# Designing a nanobody against the protein annotated as bacterial signal recognition particle 4.5S RNA

Target sequence: MAKYVDGFVIKVKKKNMPAYKKMAKLGKKIWLEYGALDYYECAADEFVPWGQGFPKMCNLKKDETILFSFIVYKSKAHRNKVNEKVHADPRMNLDNYDMPFDPKGFALAGFNVLMSK

Starting nanobody, numbered sequentially like the target: QVQLVESGGGLVQAGGSLRLSCAASGRTDSIKYTGWFRQAPGKEREFVAAITMSVGKAYYADSVKGRFTISRDNAKNTVYLQMNSLKPEDTAVYYCAALTKPTWSAFLEGYYDYWGQGTQVTVSS

Predicted starting complex, target first:
Amino acid sequence: MAKYVDGFVIKVKKKNMPAYKKMAKLGKKIWLEYGALDYYECAADEFVPWGQGFPKMCNLKKDETILFSFIVYKSKAHRNKVNEKVHADPRMNLDNYDMPFDPKGFALAGFNVLMSK
Amino acid sequence: QVQLVESGGGLVQAGGSLRLSCAASGRTDSIKYTGWFRQAPGKEREFVAAITMSVGKAYYADSVKGRFTISRDNAKNTVYLQMNSLKPEDTAVYYCAALTKPTWSAFLEGYYDYWGQGTQVTVSS
Repeated sequence: MAKYVDGFVIKVKKKNMPAYKKMAKLGKKIWLEYGALDYYECAADEFVPWGQGFPKMCNLKKDETILFSFIVYKSKAHRNKVNEKVHADPRMNLDNYDMPFDPKGFALAGFNVLMSK
Repeated sequence: QVQLVESGGGLVQAGGSLRLSCAASGRTDSIKYTGWFRQAPGKEREFVAAITMSVGKAYYADSVKGRFTISRDNAKNTVYLQMNSLKPEDTAVYYCAALTKPTWSAFLEGYYDYWGQGTQVTVSS
């Protein structure tokens, strides 16, 4: 069966990167514990000037950067099972974390893997 | 099962204030977060603010920070949104919503299990 990906594009204020990384470290642990195949948090390094580009498409501000993050699963059904468990885990509450990004700068979608190794 | 009822909407001049209330009934002990969302005509529904029911930690959209305050009264099962320094851009139907799962995504409307019917806020210039 084709693998499945949850993909995230997130604008984060540069000053909030330490808070983001703290949350991401825990998220990585929890998703992998419940069986995600891979977990990636990728910070923008270099933008190319071709096409609209990420900055324009995201309405990126001068004090912001972009996270390109994704979680890999065996299938869509597997993703649903993992996410059900993750979002029931008591460690996933906000009591101990600041929200490091504005909701308008957050995008999430599910993707079918068309090809991979 | 949770029911939510908003109140406190109305017409107000720019610069004025309103206080919205969200009264919860039913299995209110299951609520982890209460949030406020709004939808202006022709726009998508957007996150405004959320509060954790356990410790009262508040989160705000950037567009309302410093002007809006979310608070809770657990004895009355009610969450409030104090809206100060109102602008015409704040004109919208305001919805309260309850989320019963522990999640970081308290700003995503799709995670909220229960919704109120909405209350209209109109800010005149």

All structures and outcomes here are model predictions, and real binding may differ.

## The CDR3 tip and its neighbors

Trial 1 combines Y33L, T103N and W104Q in the nanobody and is computed to be strongly unfavorable. In the starting design, Y33 hydrogen-bonds to the backbone of target L94, T103 hydrogen-bonds to target H87, and W104 rests against target M23, L26, G27, M92 and L94. The variant cannot be placed reliably on the target. Glutamine is probably a poor substitute for tryptophan in such nonpolar surroundings, but any of the mutations could contribute.

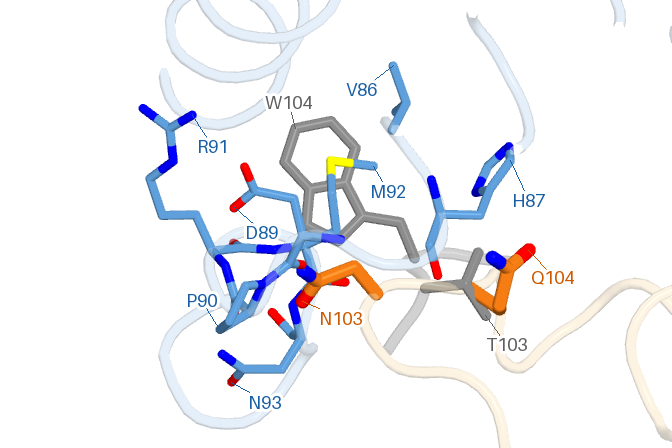
W104Q and T103N, laid onto the earlier pose near target H87, M92 and N93, with old side chains in gray, new ones in orange and target residues in blue. Only one of the repeated predictions is pictured each time, with dashes for its possible hydrogen bonds; the text counts only contacts that most of the models share.

In trial 2, P102A in CDR3 is computed to be neutral. Proline lies against target A88, P90 and N93, whereas alanine touches target M92 and hydrogen-bonds through its backbone to target H87. The new contacts seem to offset the lost ones, and the starting design remains the current lead.

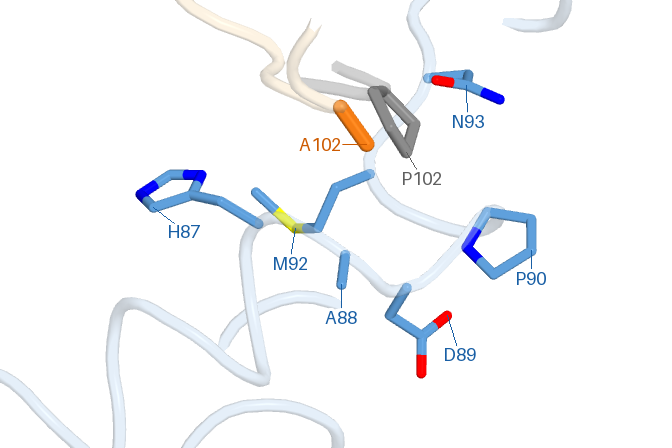
P102A beside target H87, A88, P90, M92 and N93.

Trial 3 tests Y59Q in CDR2, which is computed to be strongly favorable. Tyrosine hydrogen-bonds to the backbone of target L94 and Y97. Glutamine keeps the bond to Y97, trades the other for one to target M99, and still packs against L94 and M99. Its flexible amide can both donate and accept hydrogen bonds, which may suit this loop's exposed backbone better than a rigid phenol. Nearby, the binder's P102 gains a backbone bond to target N93 and Y111 bonds to target H87, although T103 loses its backbone bond to target M92. Y59Q is carried forward.

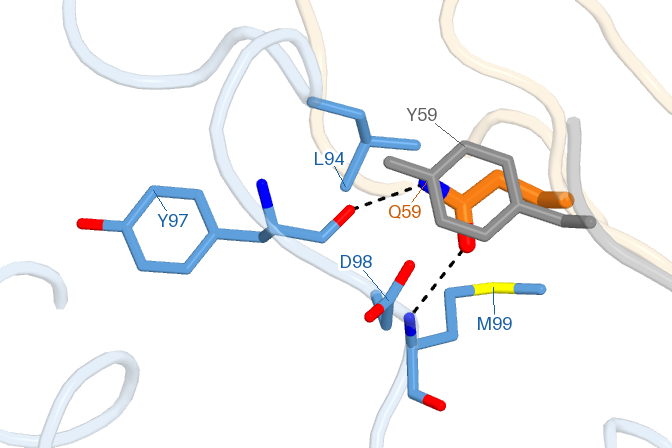
Y59Q against target L94, Y97, D98 and M99.

## Around target H87 and the N93–D95 loop

The V55Y, P102N and S105Q mutations of trial 4 are computed to be unfavorable. Y55 adds a backbone hydrogen bond to target D95, and Q105 reaches target F106. N102 gives up proline's packing on target A88 and P90 for polar contacts with target H87, A88, D89 and N93. Meanwhile, the binder's T103 loses its bond to H87, and framework D62 loses contacts with target D102. The new hydrogen bonds apparently fail to compensate, though no mutation is isolated.

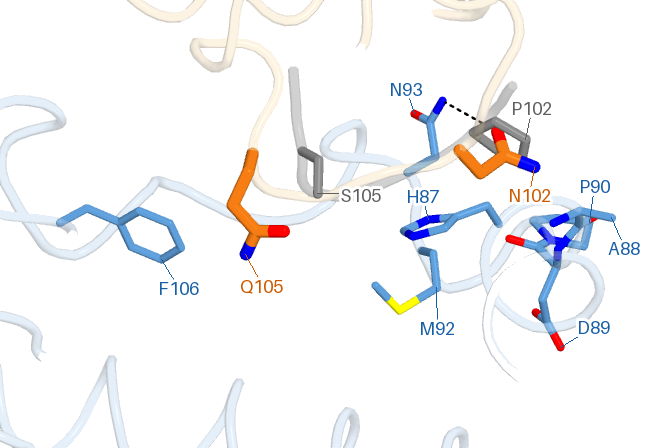
P102N and S105Q with target H87, A88, D89, P90, N93 and F106.

For trial 5, CDR3 receives T103I, W104I and S105T, a set computed to be strongly unfavorable. No dependable pose emerges. Isoleucine cannot reproduce the side-chain hydrogen bond from T103 to target H87, and it offers much less surface than W104 to target M23, L26 and M92. Nonpolar character alone may therefore be insufficient at this tip.

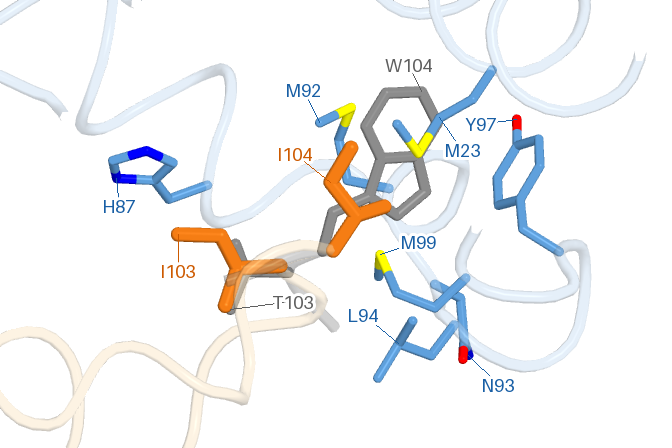
W104I and T103I near target M23, H87, M92 and L94.

Trial 6 makes the CDR1 mutation K32I, computed to be strongly unfavorable. Lysine has no persistent target contact, and isoleucine only grazes target N93. Elsewhere, the binder's T52 loses its packing on target L94 and K101 its packing on target H87, while P102 gains neighbors. These scattered shifts do not clearly explain so large an effect.

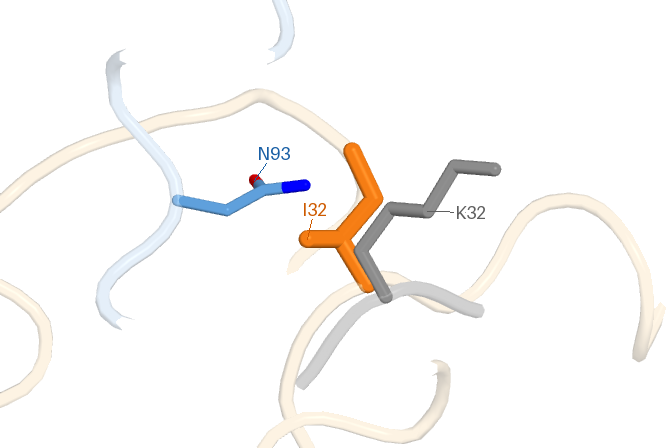
K32I near target N93.

Pairing V55K with S105F in trial 7 is computed to be favorable. In CDR3, serine only brushes target H87, but phenylalanine packs against both H87 and target F106, plausibly filling space between their rings. In CDR2, K55 retains valine's packing on target D95, adds a backbone hydrogen bond to it, and brings positive charge near an acidic loop. Either mutation could supply the gain, and both join the current lead.

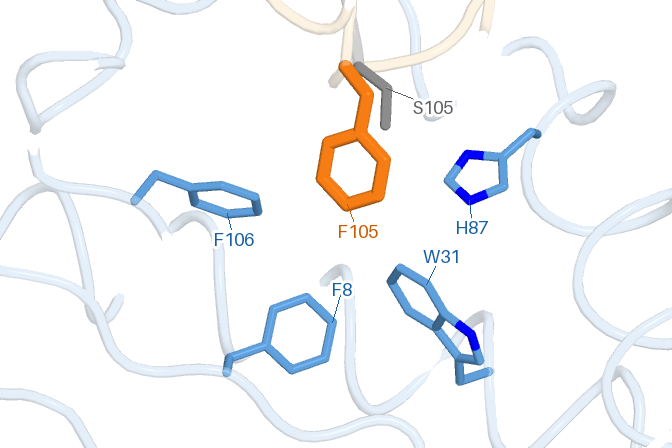
S105F among target F8, W31, H87 and F106.

## The CDR1 periphery

Trial 8 introduces D29F, K32I and T34S, and the combination is computed to be neutral. Binder positions 29 and 34 make no lasting target contact before or after, and I32 again just grazes target N93. The earlier penalty of K32I is absent, so its effect seems to depend on the surrounding sequence, in a way the contacts do not reveal. The current lead is unchanged.

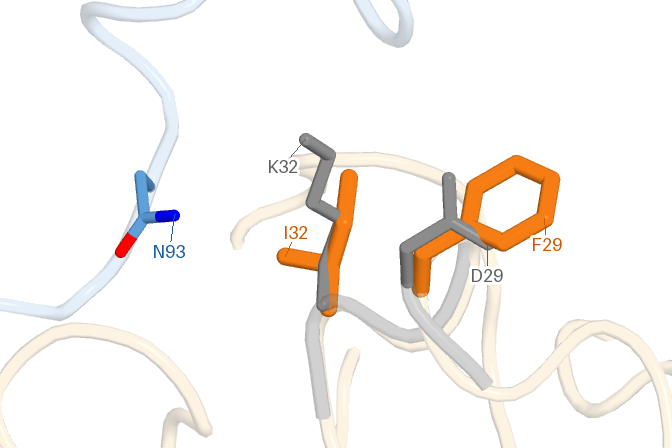
K32I and D29F, with target N93.

D29F alone, in trial 9, is also computed to be neutral and is not kept. Neither aspartate nor phenylalanine engages the target steadily, which probably explains why such different side chains are interchangeable.

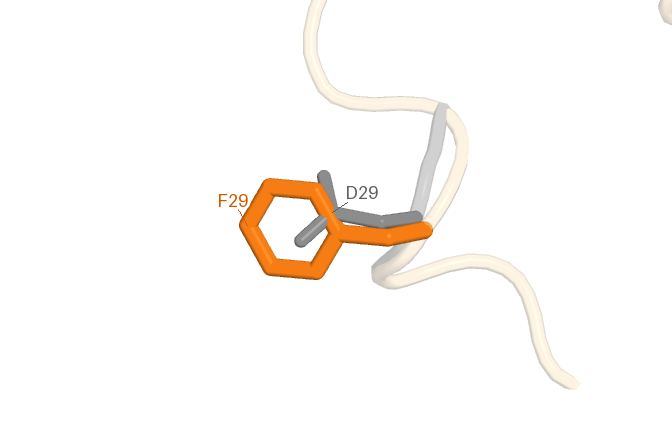
D29F, with no target residue close enough to be drawn.

## CDR3 and the surface around target F106

In trial 10, F107D is computed to be strongly unfavorable. The binder's phenylalanine packs against target F101, P103 and F106, while aspartate retains only P103. The mutation likely costs both aromatic packing and the energy of placing a charge against a nonpolar surface. The hydrogen bond between the binder's T103 and target H87 also disappears.

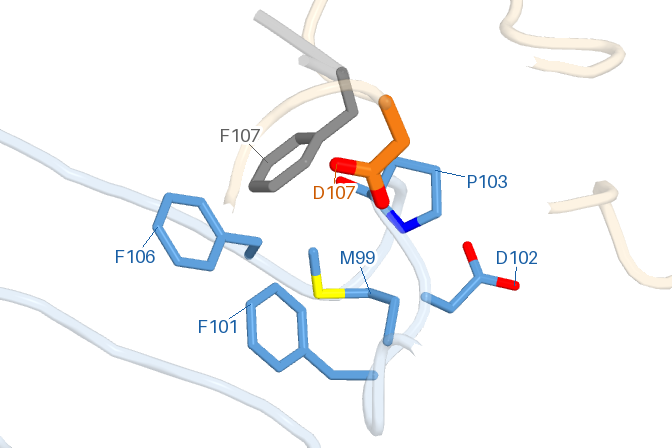
F107D beside target M99, F101, P103 and F106.

Trial 11 changes the next binder residue with L108N, which is computed to be unfavorable. Leucine leans on target F106, but asparagine makes no sustained contact, and the binder's P102 loses its backbone bond to target N93. The smaller penalty than for F107D is consistent with leucine covering only the edge of this patch.

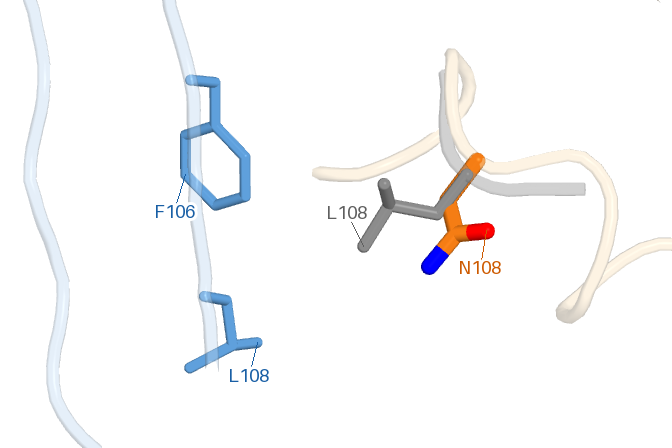
L108N near target F106 and target L108.

Together, P102N, T103L and F107W in trial 12 are computed to be strongly unfavorable. W107 keeps phenylalanine's contacts and adds target M99. However, L103 touches target H87 without threonine's hydrogen bond, and N102 again abandons the packing on target A88 and P90. The binder's W104 also loses its backbone-to-backbone bond with target M92, and F105 leaves H87. The loop appears to sit less well, but the individual effects cannot be separated.

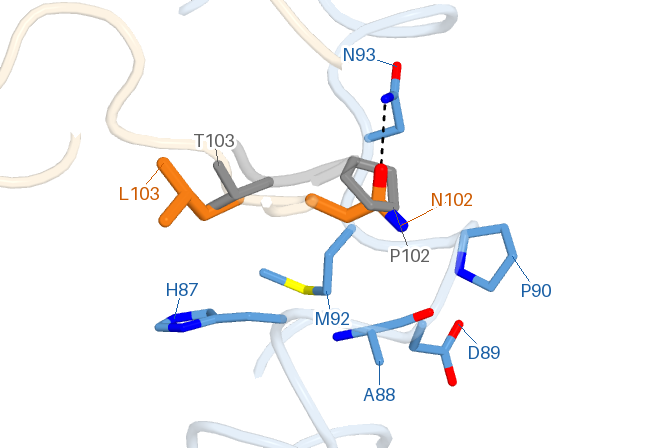
P102N and T103L with target H87, A88, D89, P90, M92 and N93.

## Across the CDR loops

Trial 13 combines Y33F, K57E and P102N, with a result computed to be strongly unfavorable. F33 still packs on target L94 but lacks the hydroxyl that bonded to its backbone. E57 breaks lysine's salt bridge with target D98 and places negative charge beside an acidic loop. N102 again shifts toward target H87 and D89, and the binder's Q59 loses its bonds to the backbone of target Y97 and M99. Any of these changes could matter.

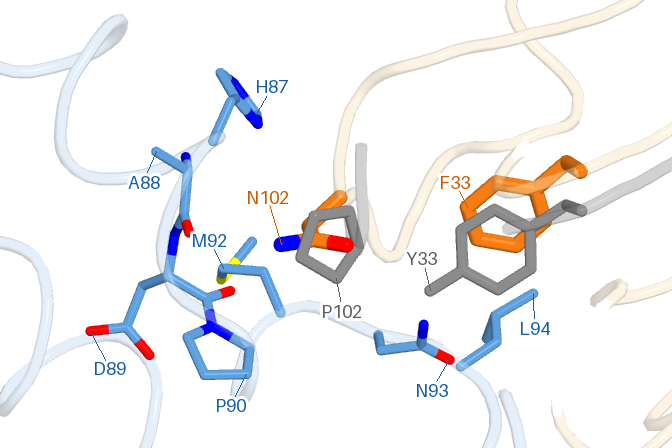
P102N and Y33F near target H87, A88, D89, P90 and L94.

With T34S, M53A and T100R, trial 14 is computed to be favorable, and all are carried forward. None of these binder positions, in CDR1, CDR2 and CDR3 respectively, contacts the target consistently before or after. The binder's Q59 gains packing on target L94, but it does so in neutral trials too. The contacts thus leave the gain unexplained, although an effect on loop shape is possible.

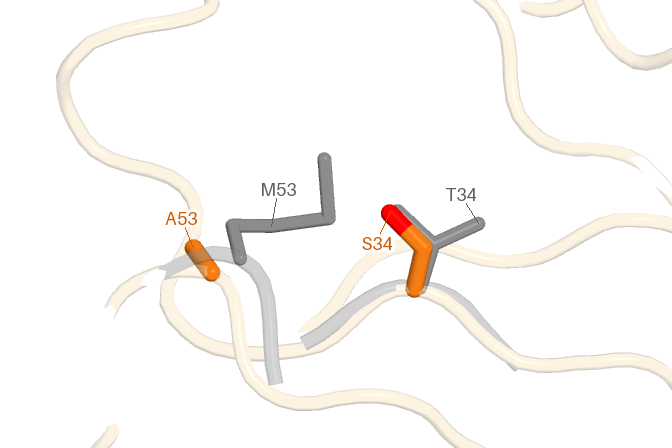
T34S and M53A, with no target residue close enough to be drawn.

In trial 15, W104Q and F107E are computed to be strongly unfavorable. W104 had covered the patch around target M23, L26 and M92, and F107 the one formed by target M99, F101, P103 and F106. With polar side chains at both positions, no credible pose is found, probably because both nonpolar anchors are gone.

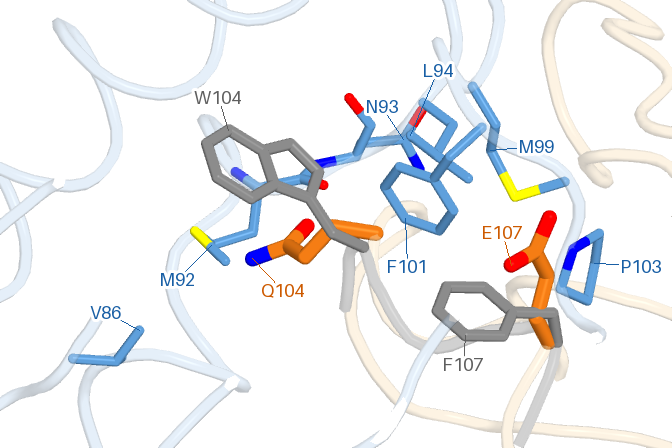
W104Q and F107E, laid onto the earlier pose near target M92, L94, M99, F101 and P103.

## The complete interface

The best design comes from trial 14 and carries T34S, M53A, V55K, Y59Q, T100R and S105F. It is computed to be much more favorable than the start, with a confidently predicted interface.

Final sequence: QVQLVESGGGLVQAGGSLRLSCAASGRTDSIKYSGWFRQAPGKEREFVAAITASKGKAQYADSVKGRFTISRDNAKNTVYLQMNSLKPEDTAVYYCAALRKPTWFAFLEGYYDYWGQGTQVTVSS

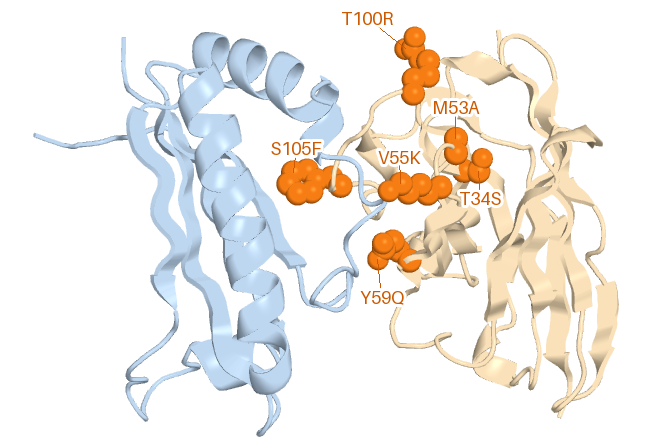
The final complex, with the target in pale blue, the binder in pale orange and side chains that differ from the start as orange spheres.

The predictions favor a CDR3 that covers the target's nonpolar patches with large side chains. The binder's W104 covers target M23, L26, M92 and L94, while F105, F107 and L108 surround target F106. F107 and L108 are supported by single mutations, and W104 only by combined ones. Beside them, the better designs keep T103 bonded to target H87, and position 102 accepts proline or alanine.

Along the target's L94–M99 loop, the predictions favor polar complementarity. Glutamine at binder position 59 gives the clearest gain, apparently by bonding to exposed backbone. The binder's Y33 bonds to the backbone of target L94, T52 and S54 bond to target D95, and K55 and K57 bring positive charge, with K57 pairing with target D98. Framework E46 adds a salt bridge to target K104.

The substitutions to avoid are small polar or acidic residues at binder positions 107 and 108. Replacing W104 or T103, introducing N102, and reversing the charge at 57 appear only in unfavorable combinations and deserve caution. Positions with little target contact also need checking, since they can still shift the prediction.